# Mutations in a minibinder against a gammaproteobacterial acyltransferase

The target is an acyltransferase from Gammaproteobacteria.

Target sequence: MRLRCRWWGVSTGTGHRYFGLLLLRRHPSAVIQIGQNAVFRSSPSSNTIGLNRRCFLSADGGAELIIGDDCGFSATVISAGYSIRIGDRVMCGANVTITDSDRHPLAAAARHAGQPGVSAAVIIEDDVWLGMNVLVLKGVTIGKGAVVAANSVVSQNIPSYSLAAGVPARALPGTEVTP

Starting binder sequence: GLEELIEEMEEALRELADENKDDDEDYFYVFAAEEDEDDEYRYIIEIAARWTKDEGFRVLEIEIEKIRR

Computed backbone of the complex, before any changes:
Amino acid sequence: MRLRCRWWGVSTGTGHRYFGLLLLRRHPSAVIQIGQNAVFRSSPSSNTIGLNRRCFLSADGGAELIIGDDCGFSATVISAGYSIRIGDRVMCGANVTITDSDRHPLAAAARHAGQPGVSAAVIIEDDVWLGMNVLVLKGVTIGKGAVVAANSVVSQNIPSYSLAAGVPARALPGTEVTP
Amino acid sequence: GLEELIEEMEEALRELADENKDDDEDYFYVFAAEEDEDDEYRYIIEIAARWTKDEGFRVLEIEIEKIRR
Repeated sequence: MRLRCRWWGVSTGTGHRYFGLLLLRRHPSAVIQIGQNAVFRSSPSSNTIGLNRRCFLSADGGAELIIGDDCGFSATVISAGYSIRIGDRVMCGANVTITDSDRHPLAAAARHAGQPGVSAAVIIEDDVWLGMNVLVLKGVTIGKGAVVAANSVVSQNIPSYSLAAGVPARALPGTEVTP
Repeated sequence: GLEELIEEMEEALRELADENKDDDEDYFYVFAAEEDEDDEYRYIIEIAARWTKDEGFRVLEIEIEKIRR
């Protein structure tokens, strides 16, 4: 199996499936790496939940976006401004968004001055399942095997093999997800 | 079919050109899709393009891979 990419600076494996159009955007100084056997679902007919956007993976200047093997993405948007690392066998439900950066600083004066927002690495470990419409924000680690319920906002770390939900998402007491 | 898919990819490229027309940043884009209507084969189509303010989108490469089902 080849690990070399013909995508003009995107390193990718083989065996991918594309249902609808995948868009990748890379700054010349950024790194995007994708493993093998990814499934990208962008078309409305490829998911019974209904898809309202394309899968879109982007990495800005100096950033890295690293995705392992056997991942599935449905209308998923991943915007790396610093570092996003996704392991193997990660499943993203419809309309999941993953970002490691604020587009703008919190203070209004800083926004008007054009100052950049804060970035912090995102790590999503192997076997994680993100439910539909989950939003993953900067600076979190979602532990191996965790399940995040639909419509949750992940703004803090999620323990491995836990079921998490809410805004902000947090592990539900007395639950453990069997591997 | 394949011709229709390529037209969709070209239209998506044109839409992005409209969105980026005032953008100064130099980006590489990859458009990837699969045509799966043939009984014996599926096709993976990849279009690599570069955006610059001076030239807009410039197609760098079109790759078509034919894969037996």

All structures and binding outcomes below are computed predictions, not measurements.

## 1. Ala48 to Leu

The starting design is the first reference. Its Ala48, on the second strand, rests against target Trp8 and is changed to Leu. Predicted binding is essentially unchanged, and the reference stays. Leucine meets the same tryptophan, while binder Glu8 gains a salt bridge to target Arg54 and binder Glu46 loses its hydrogen bond to target Trp7. The extra hydrophobic bulk seems to add little.

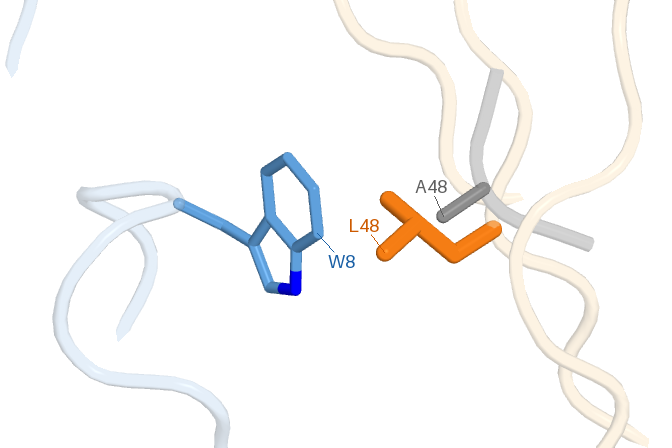
Ala48 to Leu beside target Trp8, with the old side chain gray, the new one orange and target residues blue. Each close-up shows one of several predicted models, with close polar atoms joined by dashes; the text goes by what most predictions agree on, which may be fewer bonds.

## 2. Val30 to Thr and Ala48 to Met

Val30, on the binder's first strand, contacts target Trp7 and forms a backbone hydrogen bond with target Leu24; Ala48 touches target Trp8. The double mutant is predicted to bind about as well as the reference and is not kept. Thr30 gives up Trp7 but retains the backbone bond, and Met48 still meets Trp8. The pairing of strands may matter more here than either side chain.

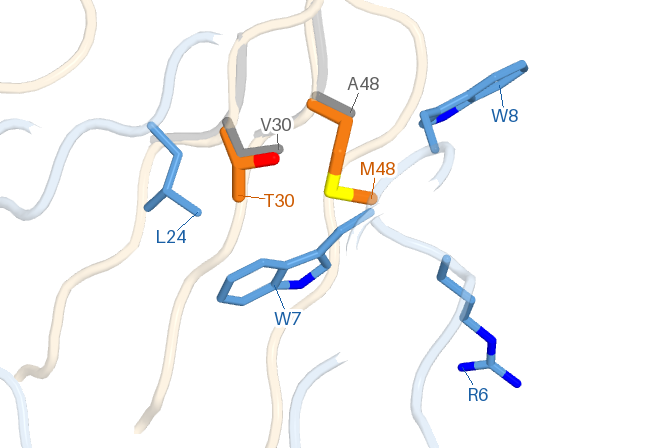
Val30 to Thr and Ala48 to Met, with target Arg6, Trp7, Trp8 and Leu24.

## 3. Tyr27 to Leu

Tyr27, in the loop before the binder's first strand, lies against target Arg25, Arg26 and His27. With Leu in its place, the design is predicted to bind worse, so the tyrosine stays. Leucine only grazes these residues, and binder Glu61 loses its salt bridge to target Arg6, although binder Glu65 gains one to target Arg2. A branched aliphatic side chain probably offers this polar patch little in exchange for the flat ring.

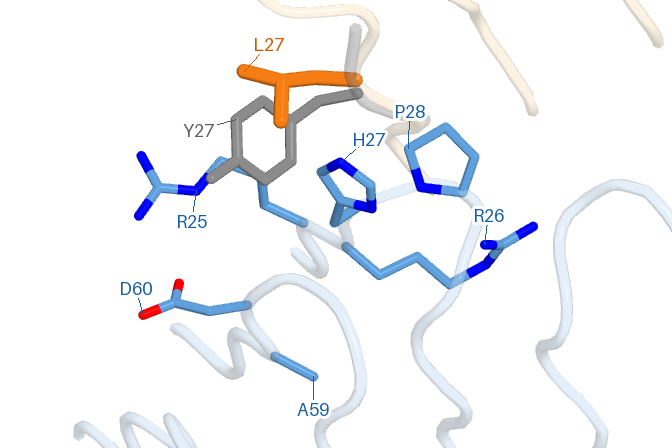
Tyr27 to Leu, with target Arg25 through Pro28, Ala59 and Asp60.

## 4. Ala12 to Glu and Glu15 to Lys

Both positions are on the binder's helix, where Ala12 brushes target Leu21 and Arg54, and Glu15 brushes Arg54. The pair leaves predicted binding about the same and is set aside. Glu12 settles against Leu21, Lys15 has no lasting contact, and binder Val30 and Glu46 lose touch with target Trp7. Both positions appear peripheral enough to accept a change of charge.

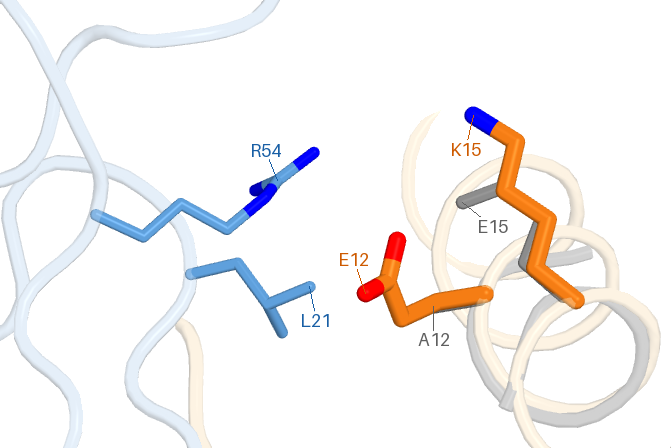
Ala12 to Glu and Glu15 to Lys, with target Leu21 and Arg54.

## 5. Ala32 to Ile

Ala32, on the binder's first strand, contacts target Trp7, Tyr18 and Leu22 and shares a backbone hydrogen bond with Leu22. Changing it to Ile improves predicted binding, and this design becomes the reference. Isoleucine keeps Tyr18, Leu22 and the backbone bond. Binder positions 30, 32 and 46 lose contact with Trp7, while binder Glu63 gains a salt bridge to target Arg4. A larger, β-branched side chain plausibly suits the strand and fills this hydrophobic site more fully.

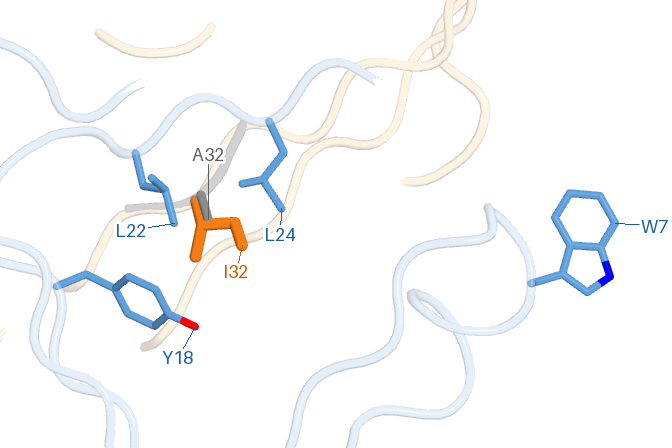
Ala32 to Ile among target Trp7, Tyr18, Leu22 and Leu24.

## 6. Phe28 to Val and Phe31 to Tyr

On the binder's first strand, Phe28 touches target Arg26 and Pro28 and bonds to the Arg26 backbone, while Phe31 covers target Leu21 and Leu23. Predicted binding is greatly reduced, and both mutations are dropped. The binder shifts: Val28 meets target Arg25 and loses the backbone bond, while Tyr31 moves to target Cys5 and Leu24, pairing with the Leu24 backbone. The strand seems to have slipped out of register, though neither mutation can be singled out.

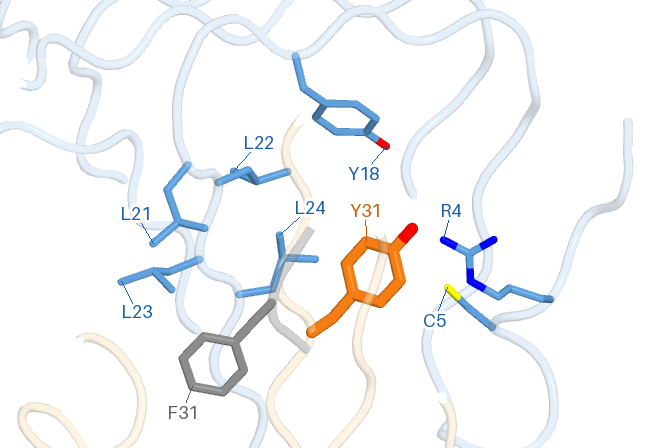
Phe31 to Tyr, with target Arg4, Cys5, Tyr18 and Leu21 through Leu24.

## 7. Ala33 to Gly and Glu61 to Asn

Ala33, on the binder's first strand, lightly touches target Tyr18, Gly20 and Leu21. Glu61, on the third strand, lies against target Trp8. Predicted binding scarcely moves, and the reference stands. Gly33 remains marginal and Asn61 still reaches Trp8, suggesting that neither the methyl group nor the negative charge is essential.

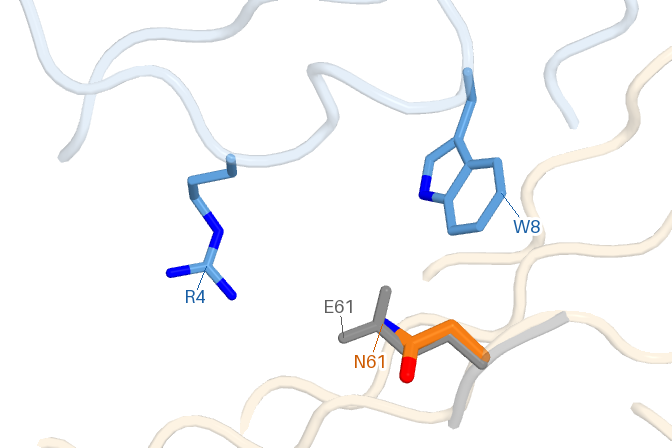
Glu61 to Asn, with target Arg4 and Trp8.

## 8. Leu16 to Phe and Glu34 to Tyr

Leu16, on the binder's helix, contacts target Ile49. Glu34, on the first strand, lies against target Arg17 and Tyr18, forming a salt bridge with the arginine and a hydrogen bond to the tyrosine's backbone. This variant is predicted to bind worse and is discarded. The pose changes, taking Phe16 to target Arg25 and Tyr34 to target Leu21. Loss of the glutamate's polar anchoring is a likely cause, but the bulkier Phe16 could contribute.

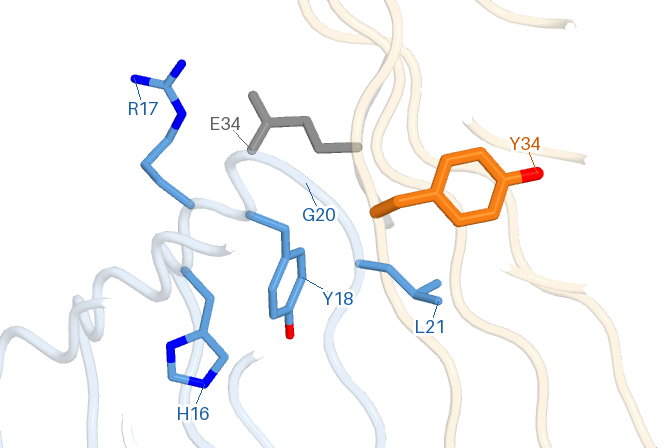
Glu34 to Tyr, with target His16, Arg17, Tyr18, Gly20 and Leu21.

## 9. Ala12 to Val and Glu61 to Asp

In the reference, binder Ala12 touches target Ile49 and binder Glu61 touches target Trp8. The two mutations make no appreciable difference to predicted binding and are not retained. Val12 only skims target Leu21 and Arg54, and Asp61 keeps the Trp8 contact. Position 12 again looks tolerant.

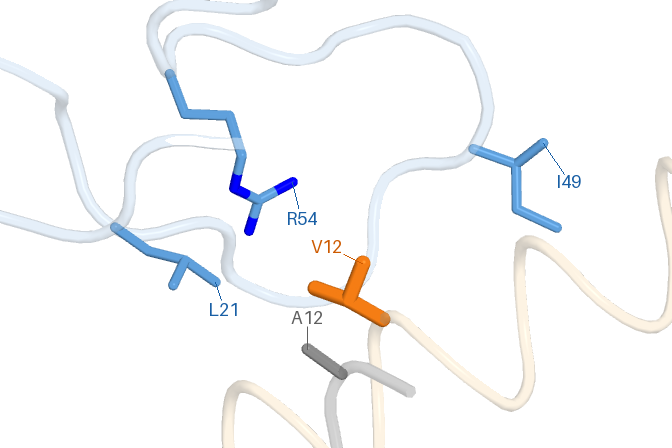
Ala12 to Val, with target Leu21, Ile49 and Arg54.

## 10. Glu61 to Asp

Binder Glu61, which lies against target Trp8, is now shortened to Asp on its own. Predicted binding holds steady, and the reference remains. The aspartate makes only glancing contact with target Trp7 and Trp8, so close contact at this position is probably dispensable.

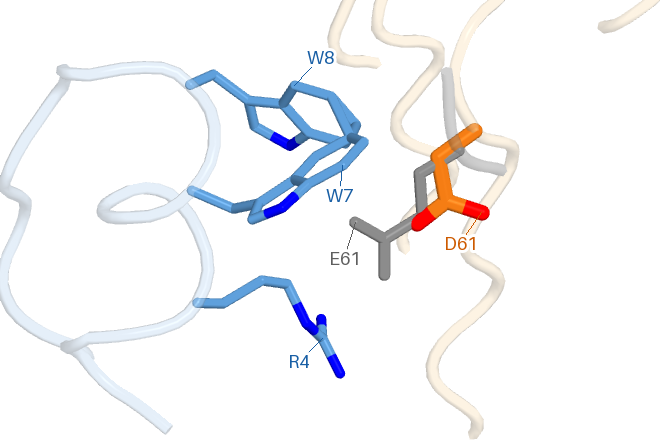
Glu61 to Asp, with target Arg4, Trp7 and Trp8.

## 11. Glu8 to Tyr and Glu34 to Arg

Glu8, on the binder's helix, contacts target Asn47, and Glu34 holds target Arg17 and the Tyr18 backbone. Predicted binding is reduced, and neither mutation is kept. In a shifted pose, Tyr8 just reaches target Leu21 and Arg34 lies against target Gly20 and Leu21. Arginine cannot reproduce the glutamate's bonds and may be repelled by Arg17. Both replacements of Glu34 accompany a displaced binder, which implicates this position, although neither is tested alone.

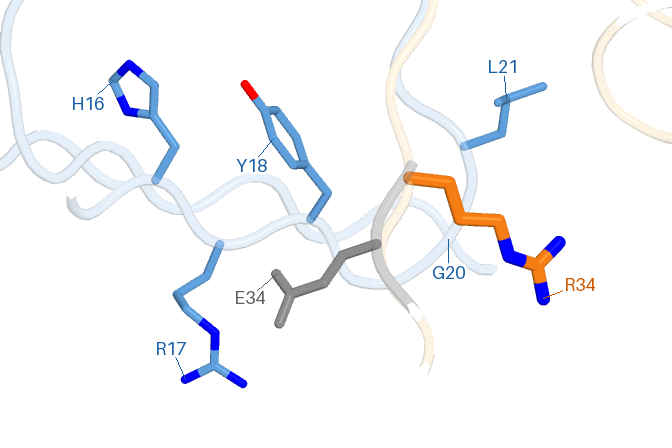
Glu34 to Arg, with target His16, Arg17, Tyr18, Gly20 and Leu21.

## 12. Tyr27 to Phe and Glu61 to Asp

Binder Tyr27 rests on target Arg25 and His27, and binder Glu61 on target Trp8. The variant is predicted to bind much like the reference, which stays. Phe27 spans target Arg25, Arg26 and His27, while Asp61 has no stable partner. Binder Tyr29 gains a hydrogen bond to Arg25, and binder Glu63 loses its salt bridge to target Arg4. The ring appears able to hold this patch without a hydroxyl.

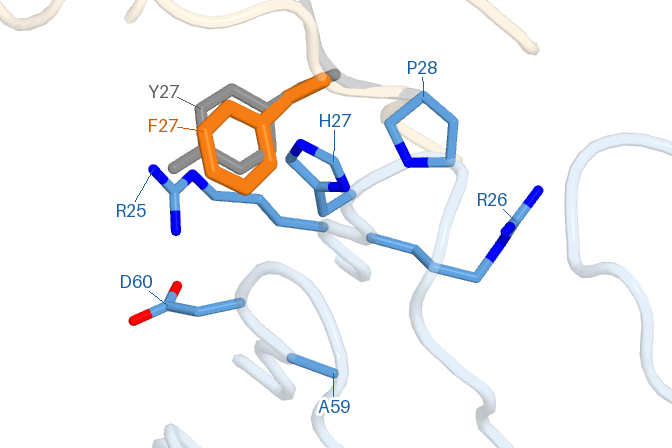
Tyr27 to Phe, with target Arg25 through Pro28, Ala59 and Asp60.

## 13. Tyr27 to Glu and Glu61 to Asp

The same binder residues are changed, Tyr27 beside target Arg25 and His27 and Glu61 beside target Trp8, this time both to acidic side chains. Predicted binding is about unchanged, and the variant is not adopted. The binder repositions, with Glu27 against target Pro28 and Asp61 largely disengaged. Binder Tyr29 takes over the backbone bond to target Arg26 from Phe28, and binder Asn20 hydrogen-bonds to Arg25. These contacts may compensate for the missing ring, which is therefore not strictly required.

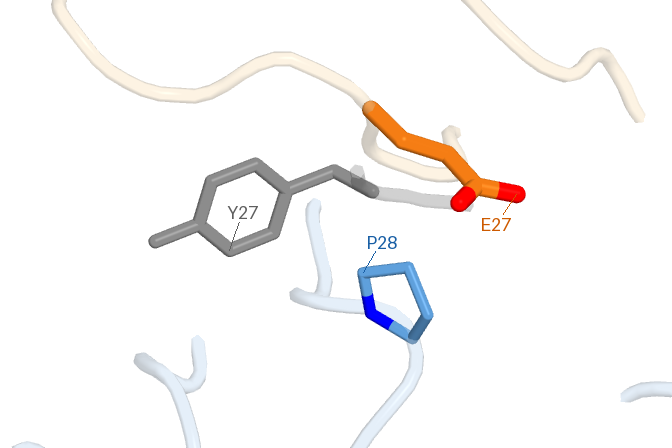
Tyr27 to Glu beside target Pro28, with the old binder laid onto the new pose.

## 14. Asp26 to Glu and Glu63 to Lys

Asp26, in the loop after the binder's helix, touches target Pro28. Glu63, on the third strand, forms a salt bridge with target Arg4. Together the mutations are predicted to bind better, and both enter the reference. Glu26 keeps the Pro28 contact, while Lys63 replaces the salt bridge with a positive charge close to Arg4. That would ordinarily be unfavorable, so the contacts do not explain the gain, and neither mutation can be credited alone.

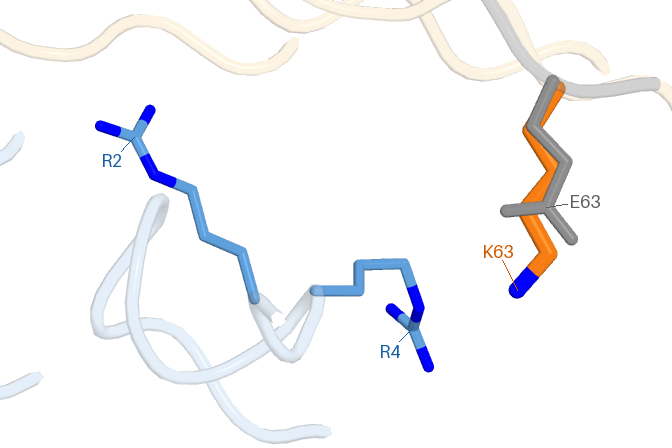
Glu63 to Lys, with target Arg2 and Arg4.

## 15. Glu25 to Pro

Glu25, in the same binder loop, hydrogen-bonds to target His27. With Pro here, predicted binding is reduced, and the glutamate is retained. Proline touches His27 but its side chain cannot form the bond. New contacts elsewhere, including a hydrogen bond from binder Tyr27 to target Asp60, do not make up the difference. The lost bond or a more constrained loop backbone may be responsible.

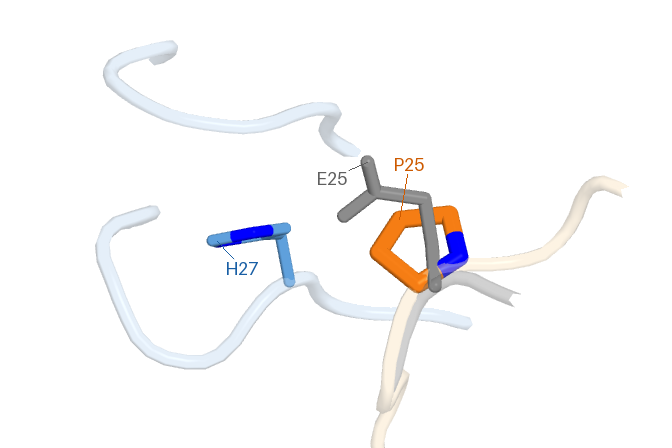
Glu25 to Pro beside target His27.

## 16. Asn20 to Tyr and Phe31 to Ala

Asn20, on the binder's helix, has no consistent target contact, whereas Phe31 lies against target Leu21 and Leu23. Predicted binding is improved, and this double mutant becomes the reference. Tyr20 reaches target Arg25, and Ala31 only brushes target Leu22 and Leu23. Binder Asp23 gains a salt bridge to Arg25 and binder Leu16 meets target Phe56, while binder Glu26 and Leu60 lose their contacts with target Pro28 and Trp8, respectively. An aromatic ring suits an arginine neighbor, and the smaller residue 31 may let the helix approach, but the two effects cannot be separated.

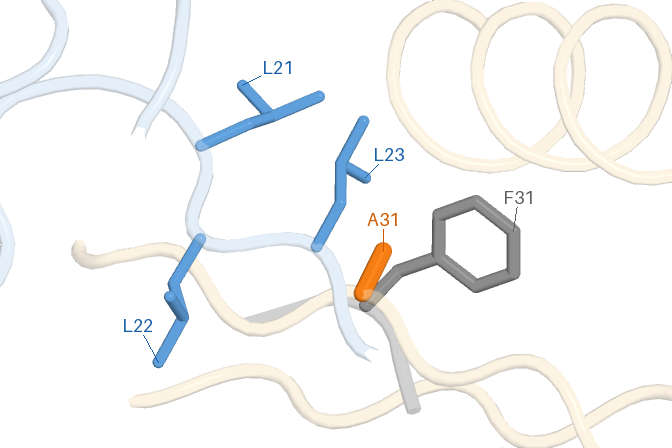
Phe31 to Ala, with target Leu21, Leu22 and Leu23.

## 17. Tyr27 to Phe

Binder Tyr27 now contacts target Arg25, Arg26, His27 and Asp60, with a hydrogen bond to Asp60. Changing it to Phe leaves predicted binding level, so the reference keeps Tyr. Phenylalanine touches the same residues without the hydrogen bond, and binder Leu60 regains target Trp8. The hydroxyl again seems to contribute little.

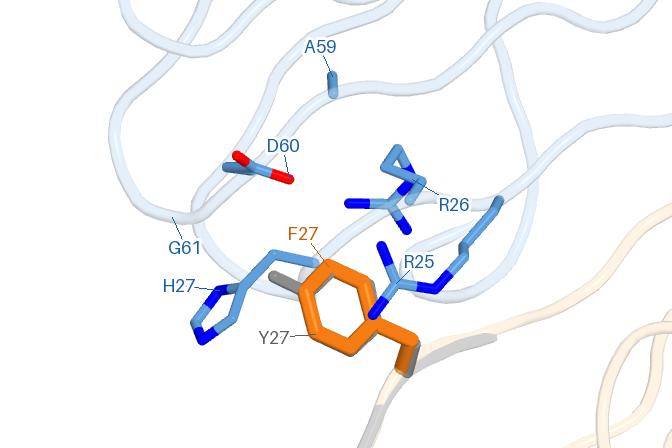
Tyr27 to Phe, with target Arg25, Arg26, His27, Ala59, Asp60 and Gly61.

## The final design and what the target favors

The best design comes from trial 16 and carries Asn20 to Tyr, Asp26 to Glu, Phe31 to Ala, Ala32 to Ile and Glu63 to Lys. It is predicted to bind far better than the start, with a confidently modelled interface.

Final binder sequence: GLEELIEEMEEALRELADEYKDDDEEYFYVAIAEEDEDDEYRYIIEIAARWTKDEGFRVLEIKIEKIRR

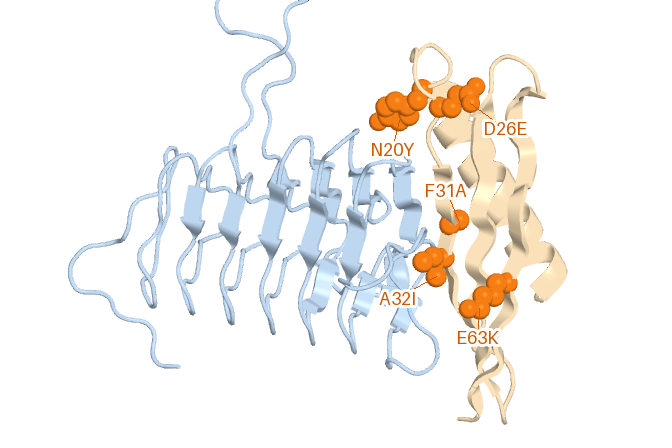
The final complex, with the target pale blue, the binder pale orange and side chains that differ from the start as orange spheres.

The predictions favor a binder strand paired along the target's strand, with backbone hydrogen bonds from binder residues 28, 30 and 32 to target Arg26, Leu24 and Leu22. Position 32 prefers Ile to Ala against target Tyr18, Leu22 and Leu24, the only improvement traced to a single mutation. At one end of this pairing, the predictions favor Glu34, which engages target Arg17 and the Tyr18 backbone alongside a salt bridge from binder Asp36 to Arg17.

At the other end, they favor Glu25 against target His27 and an aromatic residue 27, either Tyr or Phe; Glu is tolerated there in a different pose. Target Arg25 is surrounded by binder Tyr20, Asp23, Tyr27 and Tyr29, with Tyr20 favored in combination with a small Ala31. On the helix, Met9 and Leu16 supply hydrophobic contact with target Leu21, Leu23 and Phe56. Glu26 and Lys63 help as a pair for unclear reasons, while binder positions 12, 15, 33, 48 and 61 accept the substitutions tried without benefit.

The predictions argue against Leu at 27, Pro at 25, Val28 combined with Tyr31, and the combinations that replace Glu34 with Tyr or Arg.